Student: The target is an Asgard group single-stranded DNA binding protein with an Ssb-like OB fold.

Target sequence: MPTNICDIQPNTNVDIKARVLMMQPPRTVRSKQGSPLQVAEAILGDSTGRIPLTLWQKQIYLVKVGNVVEITSAYASSFQGITRITLGRTGRLKVIEDPEFPTLHDLLQEIREEDDD

Starting antibody Fv: VH: DVQLQESGPSLVKPSQTLSLTCSVTGDSVSSGEWSWIRKFPGNRLEYMGYVNHGGDTYYNPSLKSRISITRDTSKNQYYLDLNSVTTEDTATYYCANQVRGYWGQGTLVTVSA VL: DIVLTQSPATLSVTPGNSVSLSCRASQSVYLYLHWYQQKSHESPRLLIKYVDLRLSGIPSRFRGRGRGTRFRLSINSVETEDFGMYFCQQGGGDPTTFGGGTKLEIK

Computed backbone of the complex, before any changes:
């Protein structure tokens, strides 16, 4: 059973189903050995909340904004009061079709792309 | 009910170490992320750092040579030590678990000769 | 450090009227913008996470919006219990930082 995003506890492994709401552009960082690594952060959402997911290397290209994903055994942690997840060694991500999952529009209607007041 | 309570001196002299205790009831400091946050005169807030369930720490880079955050799980307490204080460290100090939304009442520490 | 600039510094309002508080970031914090309330003699209270997600028990009159570098907190039909300080906080950069606050006071 997937965990609701609002219920994710740091320092646990979780299974979730969520829609990709936003992707940061990939950026390059250096490993300890000096090798280039690509990293990007996605913001995932369900009807209960939002959570950042860190994606490394080829993982970045497994998803795009608007996809529904099933993630198994993702690792949740916290950093400066914010809960986050990563796939780690054990996590698996699968893009699925779920017509009944809340749409990108449904999940983003509470967030405006620009201030229009 | 979770309660966090700061304790320690209200007056510290410059160059000394500011030491505070956060006593936690209703939850365990051995689980979660336990932070110190301060509010300066003029209402500016600054995140100082945390200690987590595994004993790992994070310190704001602006403080990292002066700050230490530790815990004692048998007493269910965690601590702030801030070395070499100046008058600019005068602030209200809060202990907090921001993930769960718990904050202490805050304690004013004045640094003055 | 990412600087959050809140305006106005003080907002005077008659209960029943609505207000809007601004928070601008020196660089994009994406959706990682949170709002706290701090009433006199109280500790900060988290109202809204990730721009617009109200925490349990927070009245629907509090609404957040924005993304990137510009964010607003609206309070529709201000009640007497709403007076106090409001801070934004960003989690998009390291370290997390807070805005300078907006004081909401009775007119």
């Amino acid at each position: 059973m997937p965990t609701n995003i609002c219920d994710i506890q740091p320092n646990t492994n979780v299974d979730i189903k969520a829609r990709v709401l936003m992707m940061q552009p990939p950026r390059t960082v250096r490993s300890k050995q000096g090798s280039p690594l690509q990293v990007a952060e996605a913001i995932l959402g369900d009807s209960t909340g939002r959570i950042p997911l860190t994606l490394w290397q080829k993982q970045i290209y497994l998803v795009k904004v608007g996809n529904v994903v099933e993630i198994t055994s993702a690792y949740a942690s916290s950093f400066q009061g914010i809960t986050r997840i990563t796939l780690g060694r054990t996590g698996r991500l699968k893009v699925i079709e779920d017509p009944e999952f809340p749409t990108l529009h449904d999940l983003l209607q509470e967030i405006r792309e620009e201030d229009d007041d | 009910d979770v309660q966090l309570q700061e304790s320690g001196p209200s007056l510290v002299k410059p160059s000394q170490t500011l030491s505070l205790t956060c006593s936690v009831t209703g939850d365990s400091v051995s689980s979660g992320e336990w932070s110190w946050i301060r509010k300066f005169p003029g209402n500016r807030l600054e995140y100082m750092g945390y200690v987590n369930h595994g004993g790992d720490t994070y310190y704001n880079p602006s403080l990292k040579s002066r700050i230490s955050i530790t815990r004692d799980t048998s007493k269910n307490q965690y601590y702030l030590d801030l070395n070499s204080v100046t008058t600019e460290d005068t602030a209200t100090y809060y202990c907090a678990n921001q993930v769960r939304g718990y904050w202490g009442q805050g304690t004013l520490v004045t640094v003055s000769a | 450090d990412i600087v959050l600039t809140q305006s106005p510094a003080t907002l005077s309002v008659t209960p029943g009227n609505s207000v809007s508080l601004s928070c601008r970031a020196s660089q994009s914090v994406y959706l990682y913008l949170h709002w706290y309330q701090q009433k006199s003699h109280e500790s900060p209270r988290l109202l809204i996470k990730y721009v617009d997600l109200r925490l349990s028990g927070i009245p629907s009159r509090f609404r957040g919006r924005g993304r990137g570098t510009r964010f607003r907190l609206s309070i529709n039909s201000v009640e007497t219990e709403d007076f106090g300080m409001y801070f934004c906080q960003q989690g998009g950069g390291d370290p997390t930082t807070f805005g300078g606050g907006t004081k909401l006071e009775i007119k």

Tutor: All structures and binding effects here are computed predictions, not laboratory measurements.

Student: Numbering runs sequentially along each chain; H: and L: mark the antibody's heavy and light chains, and unprefixed residues are the target's. H:Glu33 hydrogen-bonds to Ser78 and the Phe79 and Gly81 backbone, L:Val51 touches Ile111, and L:Leu53 meets Gly49 and Arg50. Does isoleucine in place of both H:Glu33 and L:Val51, with phenylalanine in place of L:Leu53, leave binding unchanged?

Tutor: No, predicted binding drops sharply, with no reliable pose. Losing the glutamate's hydrogen bonds may contribute. The starting design remains our reference, the best so far.

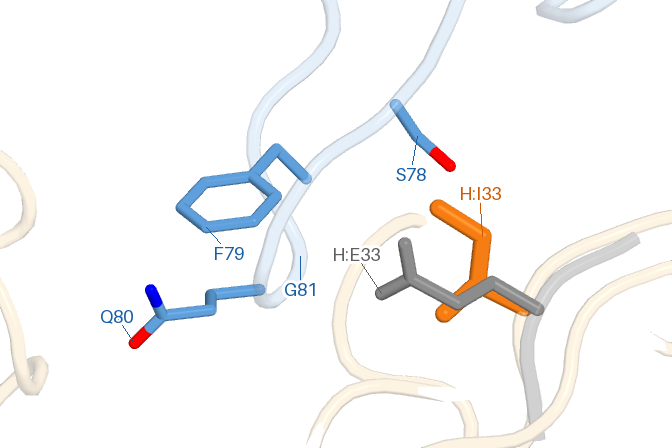
Isoleucine in place of H:Glu33 near Ser78 to Gly81, overlaid on the reference pose, with the old side chain gray, the new orange and the target blue. Each close-up shows one of several predicted models, with close polar atoms joined by dashes; the discussion ignores those that don't recur across predictions.

Student: H:Tyr58 contacts Phe79 and Gln80, L:Leu31 contacts Met22, Ile43 and Ile111, and L:Thr96's backbone bonds to Gln80. Tryptophan in place of H:Tyr58, with alanine in place of both L:Leu31 and L:Thr96, would impair recognition. True?

Tutor: True, severely, in the prediction. No convincing complex forms, perhaps because tryptophan crowds one patch while the alanines remove packing.

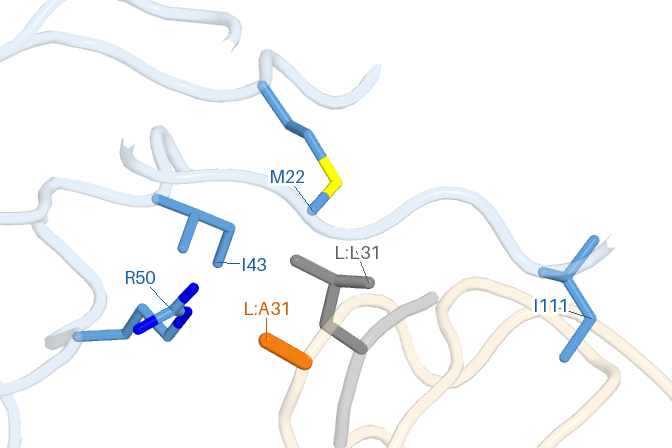
Alanine in place of L:Leu31, near Met22, Ile43 and Ile111.

Student: H:Arg100 hydrogen-bonds to Gln9, and L:Asp52 forms a salt bridge with Arg50. Suppose we put valine in place of H:Arg100 and threonine in place of L:Asp52?

Tutor: Predicted binding would weaken. Valine makes no lasting contact, and neutral threonine's hydrogen bond to Arg50 is probably a poor substitute for paired charges.

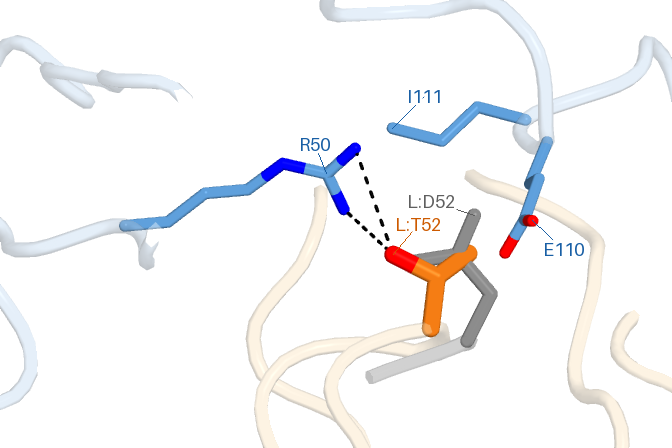
Threonine in place of L:Asp52, near Arg50.

Student: H:Val99 touches Pro10 and Gly81, L:Tyr30 touches Met22 and Gln24, and L:Tyr32 bonds to Glu41 while contacting Ile43 and Pro52. What happens with threonine in place of H:Val99, glutamate in place of L:Tyr30 and histidine in place of L:Tyr32?

Tutor: Computed affinity falls. Histidine preserves the contacts and threonine bonds to Ser78, but glutamate lies near Glu41, suggesting charge repulsion.

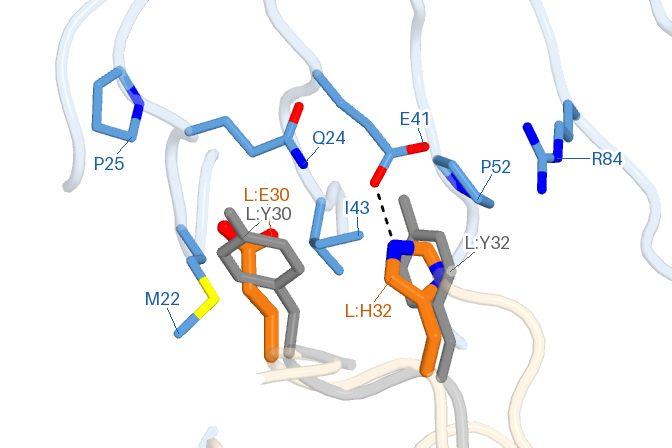
Histidine in place of L:Tyr32 and glutamate in place of L:Tyr30, near Met22 and Glu41.

Student: L:Tyr50 rests against Arg50. Does glycine in place of L:Tyr50, with asparagine in place of L:Tyr30 beside Met22 and Gln24, leave binding unchanged?

Tutor: No, modelled binding goes down. Both replacements only graze the target, and the lost aromatic packing likely outweighs L:Tyr32's new contact with Ile82.

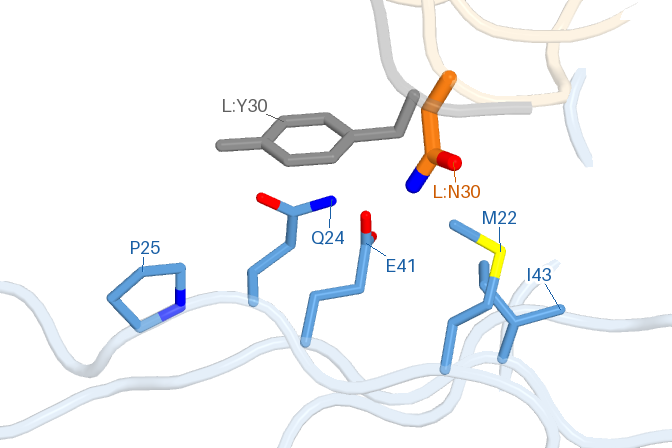
Asparagine in place of L:Tyr30, near Met22 and Gln24.

Student: Isoleucine in place of L:Leu31 by Met22, tryptophan in place of L:Asp52 by Arg50, and serine in place of L:Thr96 by Gln80 would impair recognition. True?

Tutor: True, predicted recognition suffers greatly. The pose is uncertain, though trading a salt bridge for a bulky ring is a plausible cause.

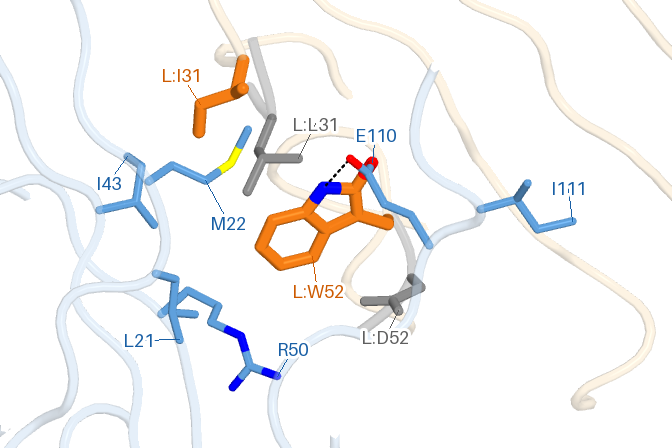
Tryptophan in place of L:Asp52 and isoleucine in place of L:Leu31, near Arg50 and Met22.

Student: L:Gly91 just brushes Arg84. Suppose we put tyrosine in place of L:Gly91 and phenylalanine in place of L:Leu53, beside Gly49 and Arg50?

Tutor: Binding is expected to improve, and this mutant becomes the reference. Phenylalanine lies along Ser47, Thr48 and Gly49, while tyrosine reaches Ile82. Either ring's added surface could help.

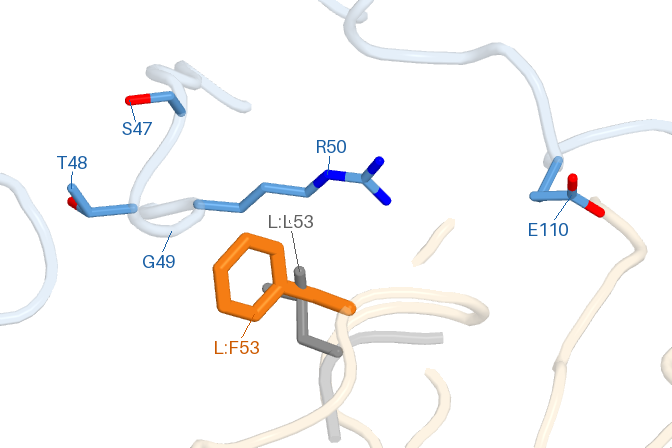
Phenylalanine in place of L:Leu53, near Ser47 to Arg50.

Student: H:Gly32 grazes Asn11. What happens with histidine in place of H:Gly32, glutamine in place of H:Tyr58 by Phe79, and tryptophan in place of L:Tyr32 by Glu41?

Tutor: Predicted affinity falls steeply. Without a dependable pose, disruption of both tyrosines' contacts is only a guess.

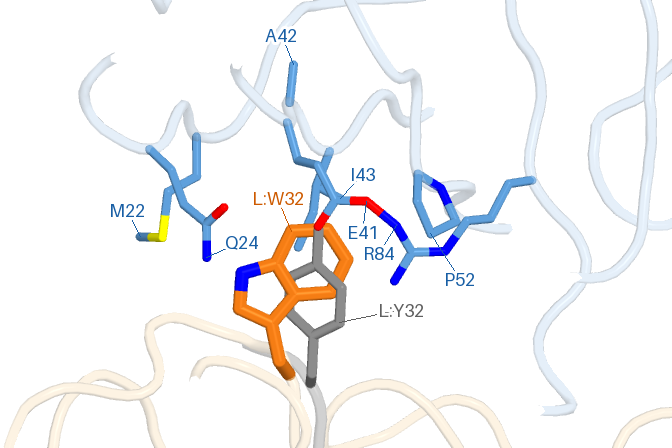
Tryptophan in place of L:Tyr32, near Glu41, Ile43 and Pro52.

Student: L:Asp94 touches Phe79 and bonds to Gln80, which L:Pro95 skims. Does serine in place of L:Asp94, with isoleucine in place of L:Pro95, leave binding unchanged?

Tutor: No, computed binding goes up, and both mutations join the reference. Serine's backbone bonds to Gln80, isoleucine hardly engages, and a salt bridge from L:Arg70 to Asp116 disappears. These contacts don't explain the gain.

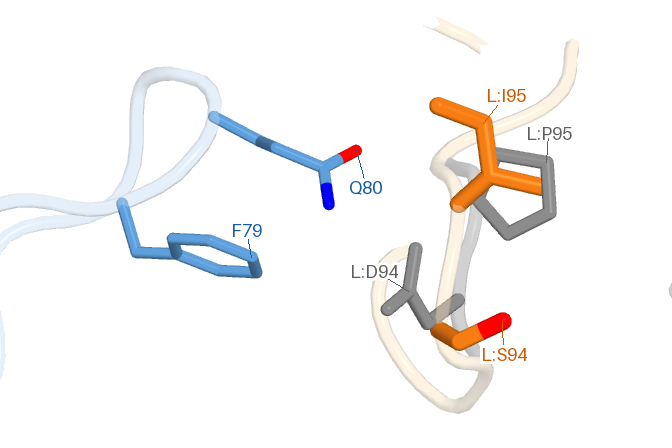
Serine in place of L:Asp94 and isoleucine in place of L:Pro95, near Phe79 and Gln80.

Student: Phenylalanine in place of L:Asp52, Arg50's partner, and glutamate in place of L:Ser94, bonded to Gln80, would impair recognition. True?

Tutor: True, as modelled. Glutamate keeps the backbone bond, and phenylalanine finds Met22 and Ile111. Losing the salt bridge probably hurts, as may the packing lost by L:Tyr30 on Met22 and L:Tyr32 on Ile43.

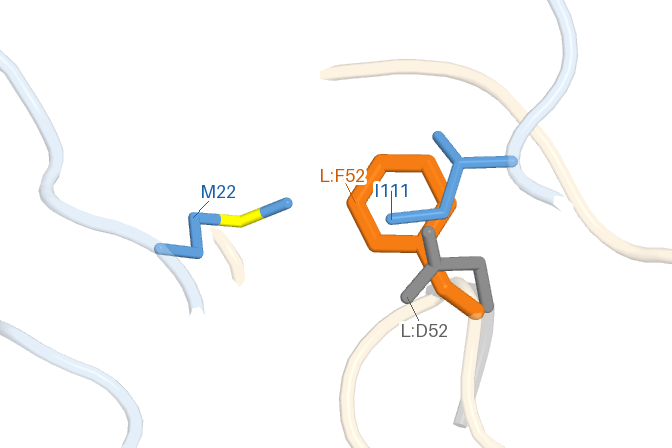
Phenylalanine in place of L:Asp52 near Met22 and Ile111, with the reference overlaid on the new pose.

Student: Suppose we put phenylalanine in place of H:Tyr58 by Phe79 and Gln80, valine in place of L:Tyr91 by Ile82, and asparagine in place of L:Thr96 by Gln80?

Tutor: Predicted binding would improve, so all three enter the reference. Each retains its packing, although L:His34 loosens from Ile82. Valine's backbone gains a hydrogen bond to Arg84, and asparagine adds one to Gln80's backbone, which together may explain the gain.

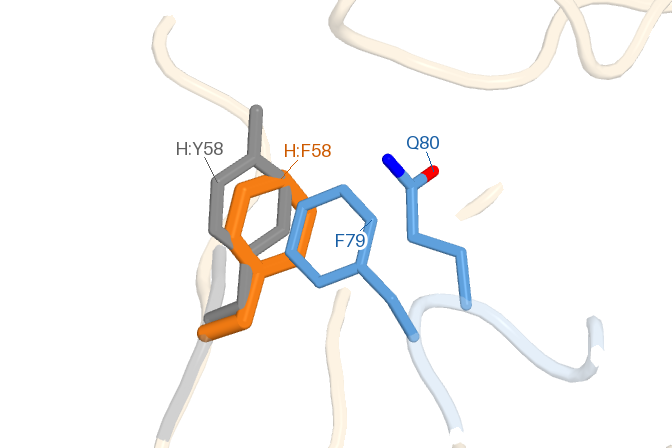
Phenylalanine in place of H:Tyr58, near Phe79 and Gln80.

Student: L:His34 and L:Ile95 scarcely reach Ile82 and Gln80, respectively. What happens with isoleucine in place of L:His34 and asparagine in place of L:Ile95?

Tutor: Modelled affinity plunges, leaving no trustworthy pose. Such faint contacts don't account for that.

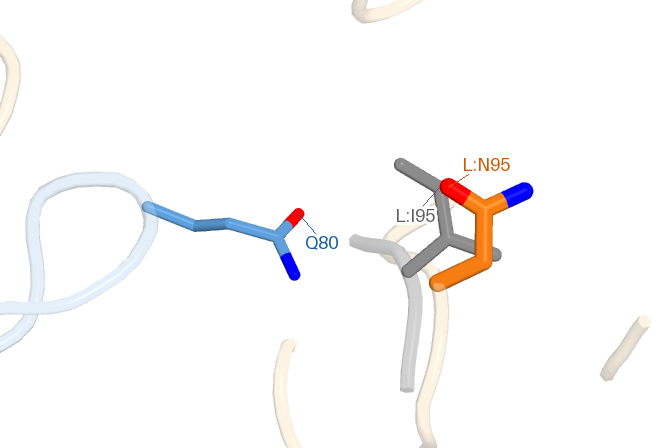
Asparagine in place of L:Ile95 near Gln80, overlaid on the reference pose.

Student: H:Phe58 contacts Phe79 and Gln80, while L:Arg54 has no stable target partner. Does isoleucine in place of H:Phe58, with lysine in place of L:Arg54, leave binding unchanged?

Tutor: No, predicted binding drops greatly despite new contacts elsewhere. Lysine stays unengaged, and isoleucine keeps Phe79 but loses Gln80, suggesting that a six-membered ring spans the pair better.

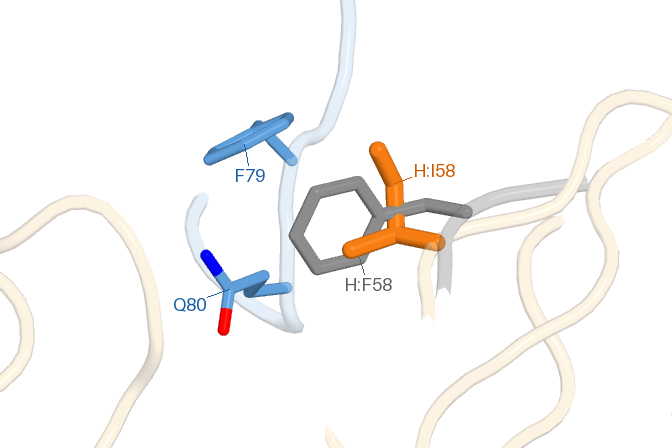
Isoleucine in place of H:Phe58, near Phe79 and Gln80.

Student: H:Glu33 bonds along Ser78 to Gly81. Methionine in place of H:Glu33, tyrosine in place of H:Val99 by Pro10, and valine in place of L:Asp52 by Arg50 would impair recognition. True?

Tutor: True, the predicted loss is large. No credible pose emerges, possibly because nonpolar side chains cannot replace either carboxylate's bonds.

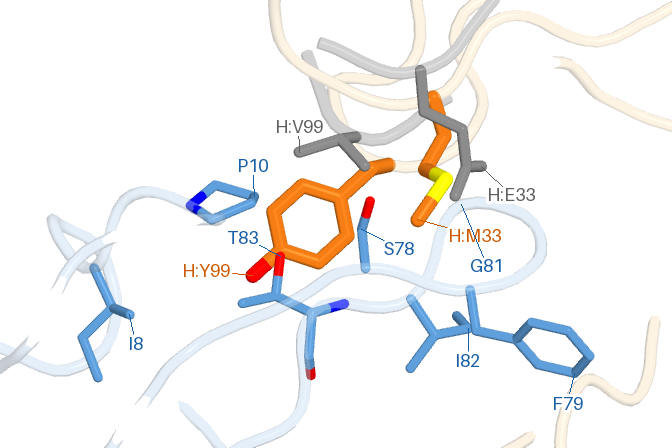
Methionine in place of H:Glu33 and tyrosine in place of H:Val99 near Ser78 and Pro10, overlaid on the reference pose.

Student: H:Gln98 lightly touches Gln80 and Gly81. Suppose we put tyrosine in place of H:Gln98 and, also beside Gln80, glycine in place of L:Ser94 and threonine in place of L:Ile95?

Tutor: Binding is expected to weaken greatly. Tyrosine meets Gly81 and the light-chain contacts persist, so the cause is unclear.

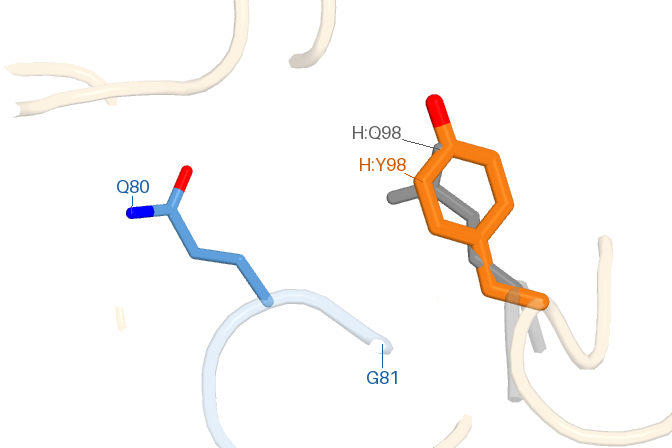
Tyrosine in place of H:Gln98, near Gln80 and Gly81.

Student: H:Tyr50 lies against Phe79 and Gln80. What happens with tryptophan in place of H:Tyr50 and leucine in place of L:Ile95, which skims Gln80?

Tutor: Computed affinity falls sharply. Both positions keep their partners, so the contacts offer no explanation.

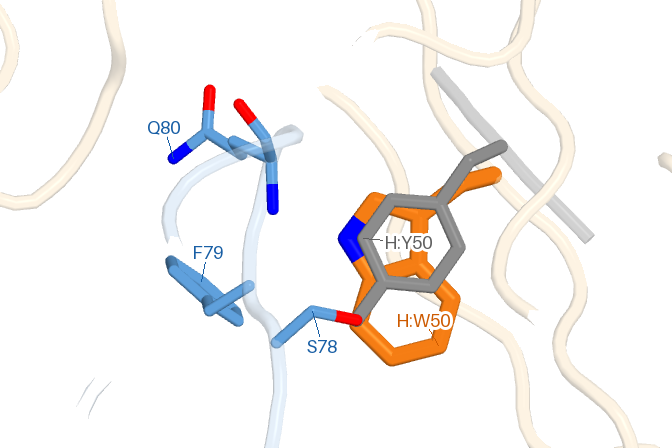
Tryptophan in place of H:Tyr50, near Ser78 to Gln80.

Student: H:Arg100 now only brushes Gln9. Do valine in place of H:Arg100, asparagine in place of the unengaged L:Arg54, and histidine in place of L:Ser94 by Gln80 leave binding unchanged?

Tutor: No, modelled binding goes far down, and the pose is unresolved. Both mutants carrying H:Val100 fare worse, but neither isolates it.

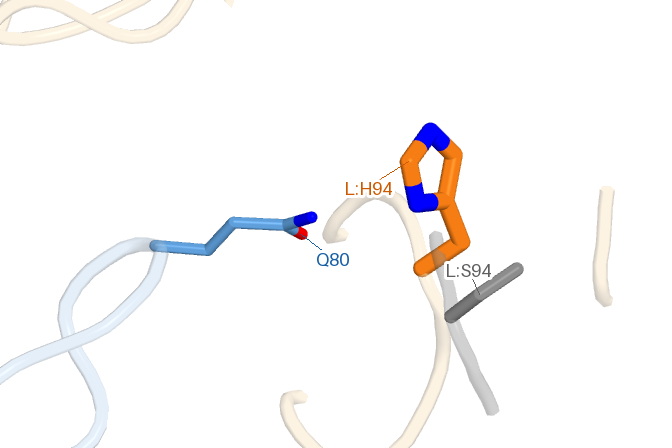
Histidine in place of L:Ser94, near Gln80.

Student: Tyrosine in place of H:Phe58 by Phe79, leucine in place of L:Tyr32 by Glu41, and alanine in place of L:Val91 by Ile82 and Arg84 would impair recognition. True?

Tutor: True, predicted recognition declines. Tyrosine keeps the ring's contacts, but leucine retains only Ile43 and alanine only Ile82. The missing bonds to Glu41 and Arg84 likely matter.

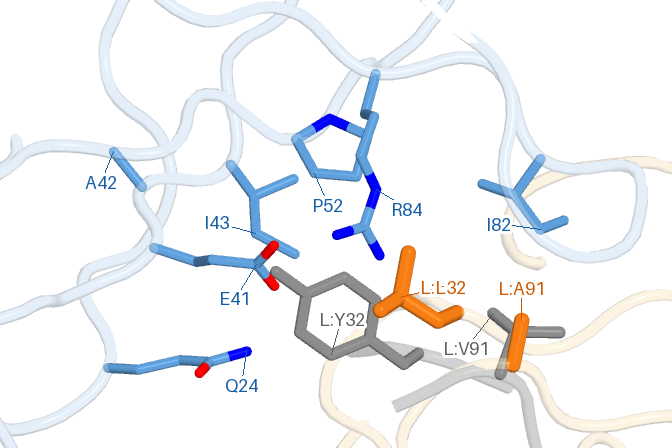
Leucine in place of L:Tyr32 and alanine in place of L:Val91, near Glu41, Ile82 and Arg84.

Student: Which design is best overall?

Tutor: The reference carrying H:Phe58, L:Phe53, L:Val91, L:Ser94, L:Ile95 and L:Asn96, predicted to bind far better than the start: VH: DVQLQESGPSLVKPSQTLSLTCSVTGDSVSSGEWSWIRKFPGNRLEYMGYVNHGGDTFYNPSLKSRISITRDTSKNQYYLDLNSVTTEDTATYYCANQVRGYWGQGTLVTVSA VL: DIVLTQSPATLSVTPGNSVSLSCRASQSVYLYLHWYQQKSHESPRLLIKYVDFRLSGIPSRFRGRGRGTRFRLSINSVETEDFGMYFCQQVGGSINTFGGGTKLEIK

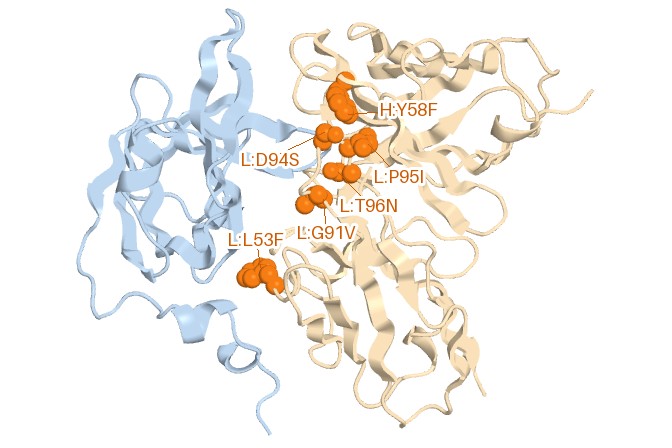
The final complex, with the target pale blue, the binder pale orange and mutated side chains as orange spheres.

Student: What does this target want from a binder?

Tutor: The predictions favor surrounding Ser78 to Gly81 with hydrogen bonds from H:Glu33, L:Asn96 and the L:Ser94 backbone, and with rings at H:Tyr47, H:Tyr50 and H:Phe58. They favor acidic L:Asp52 against Arg50, a hydrogen-bonding ring at L:Tyr32 against Glu41, aromatic packing from L:Tyr30, L:Tyr50 and L:Phe53, and compact nonpolar side chains at L:Leu31, L:Val91 and H:Val99.

Because the mutations come in groups, individual roles are inferred. Still, the predictions argue against removing the carboxylates of H:Glu33 or L:Asp52, placing negative charge near Glu41, and swapping interface rings for either nonaromatic residues or tryptophan.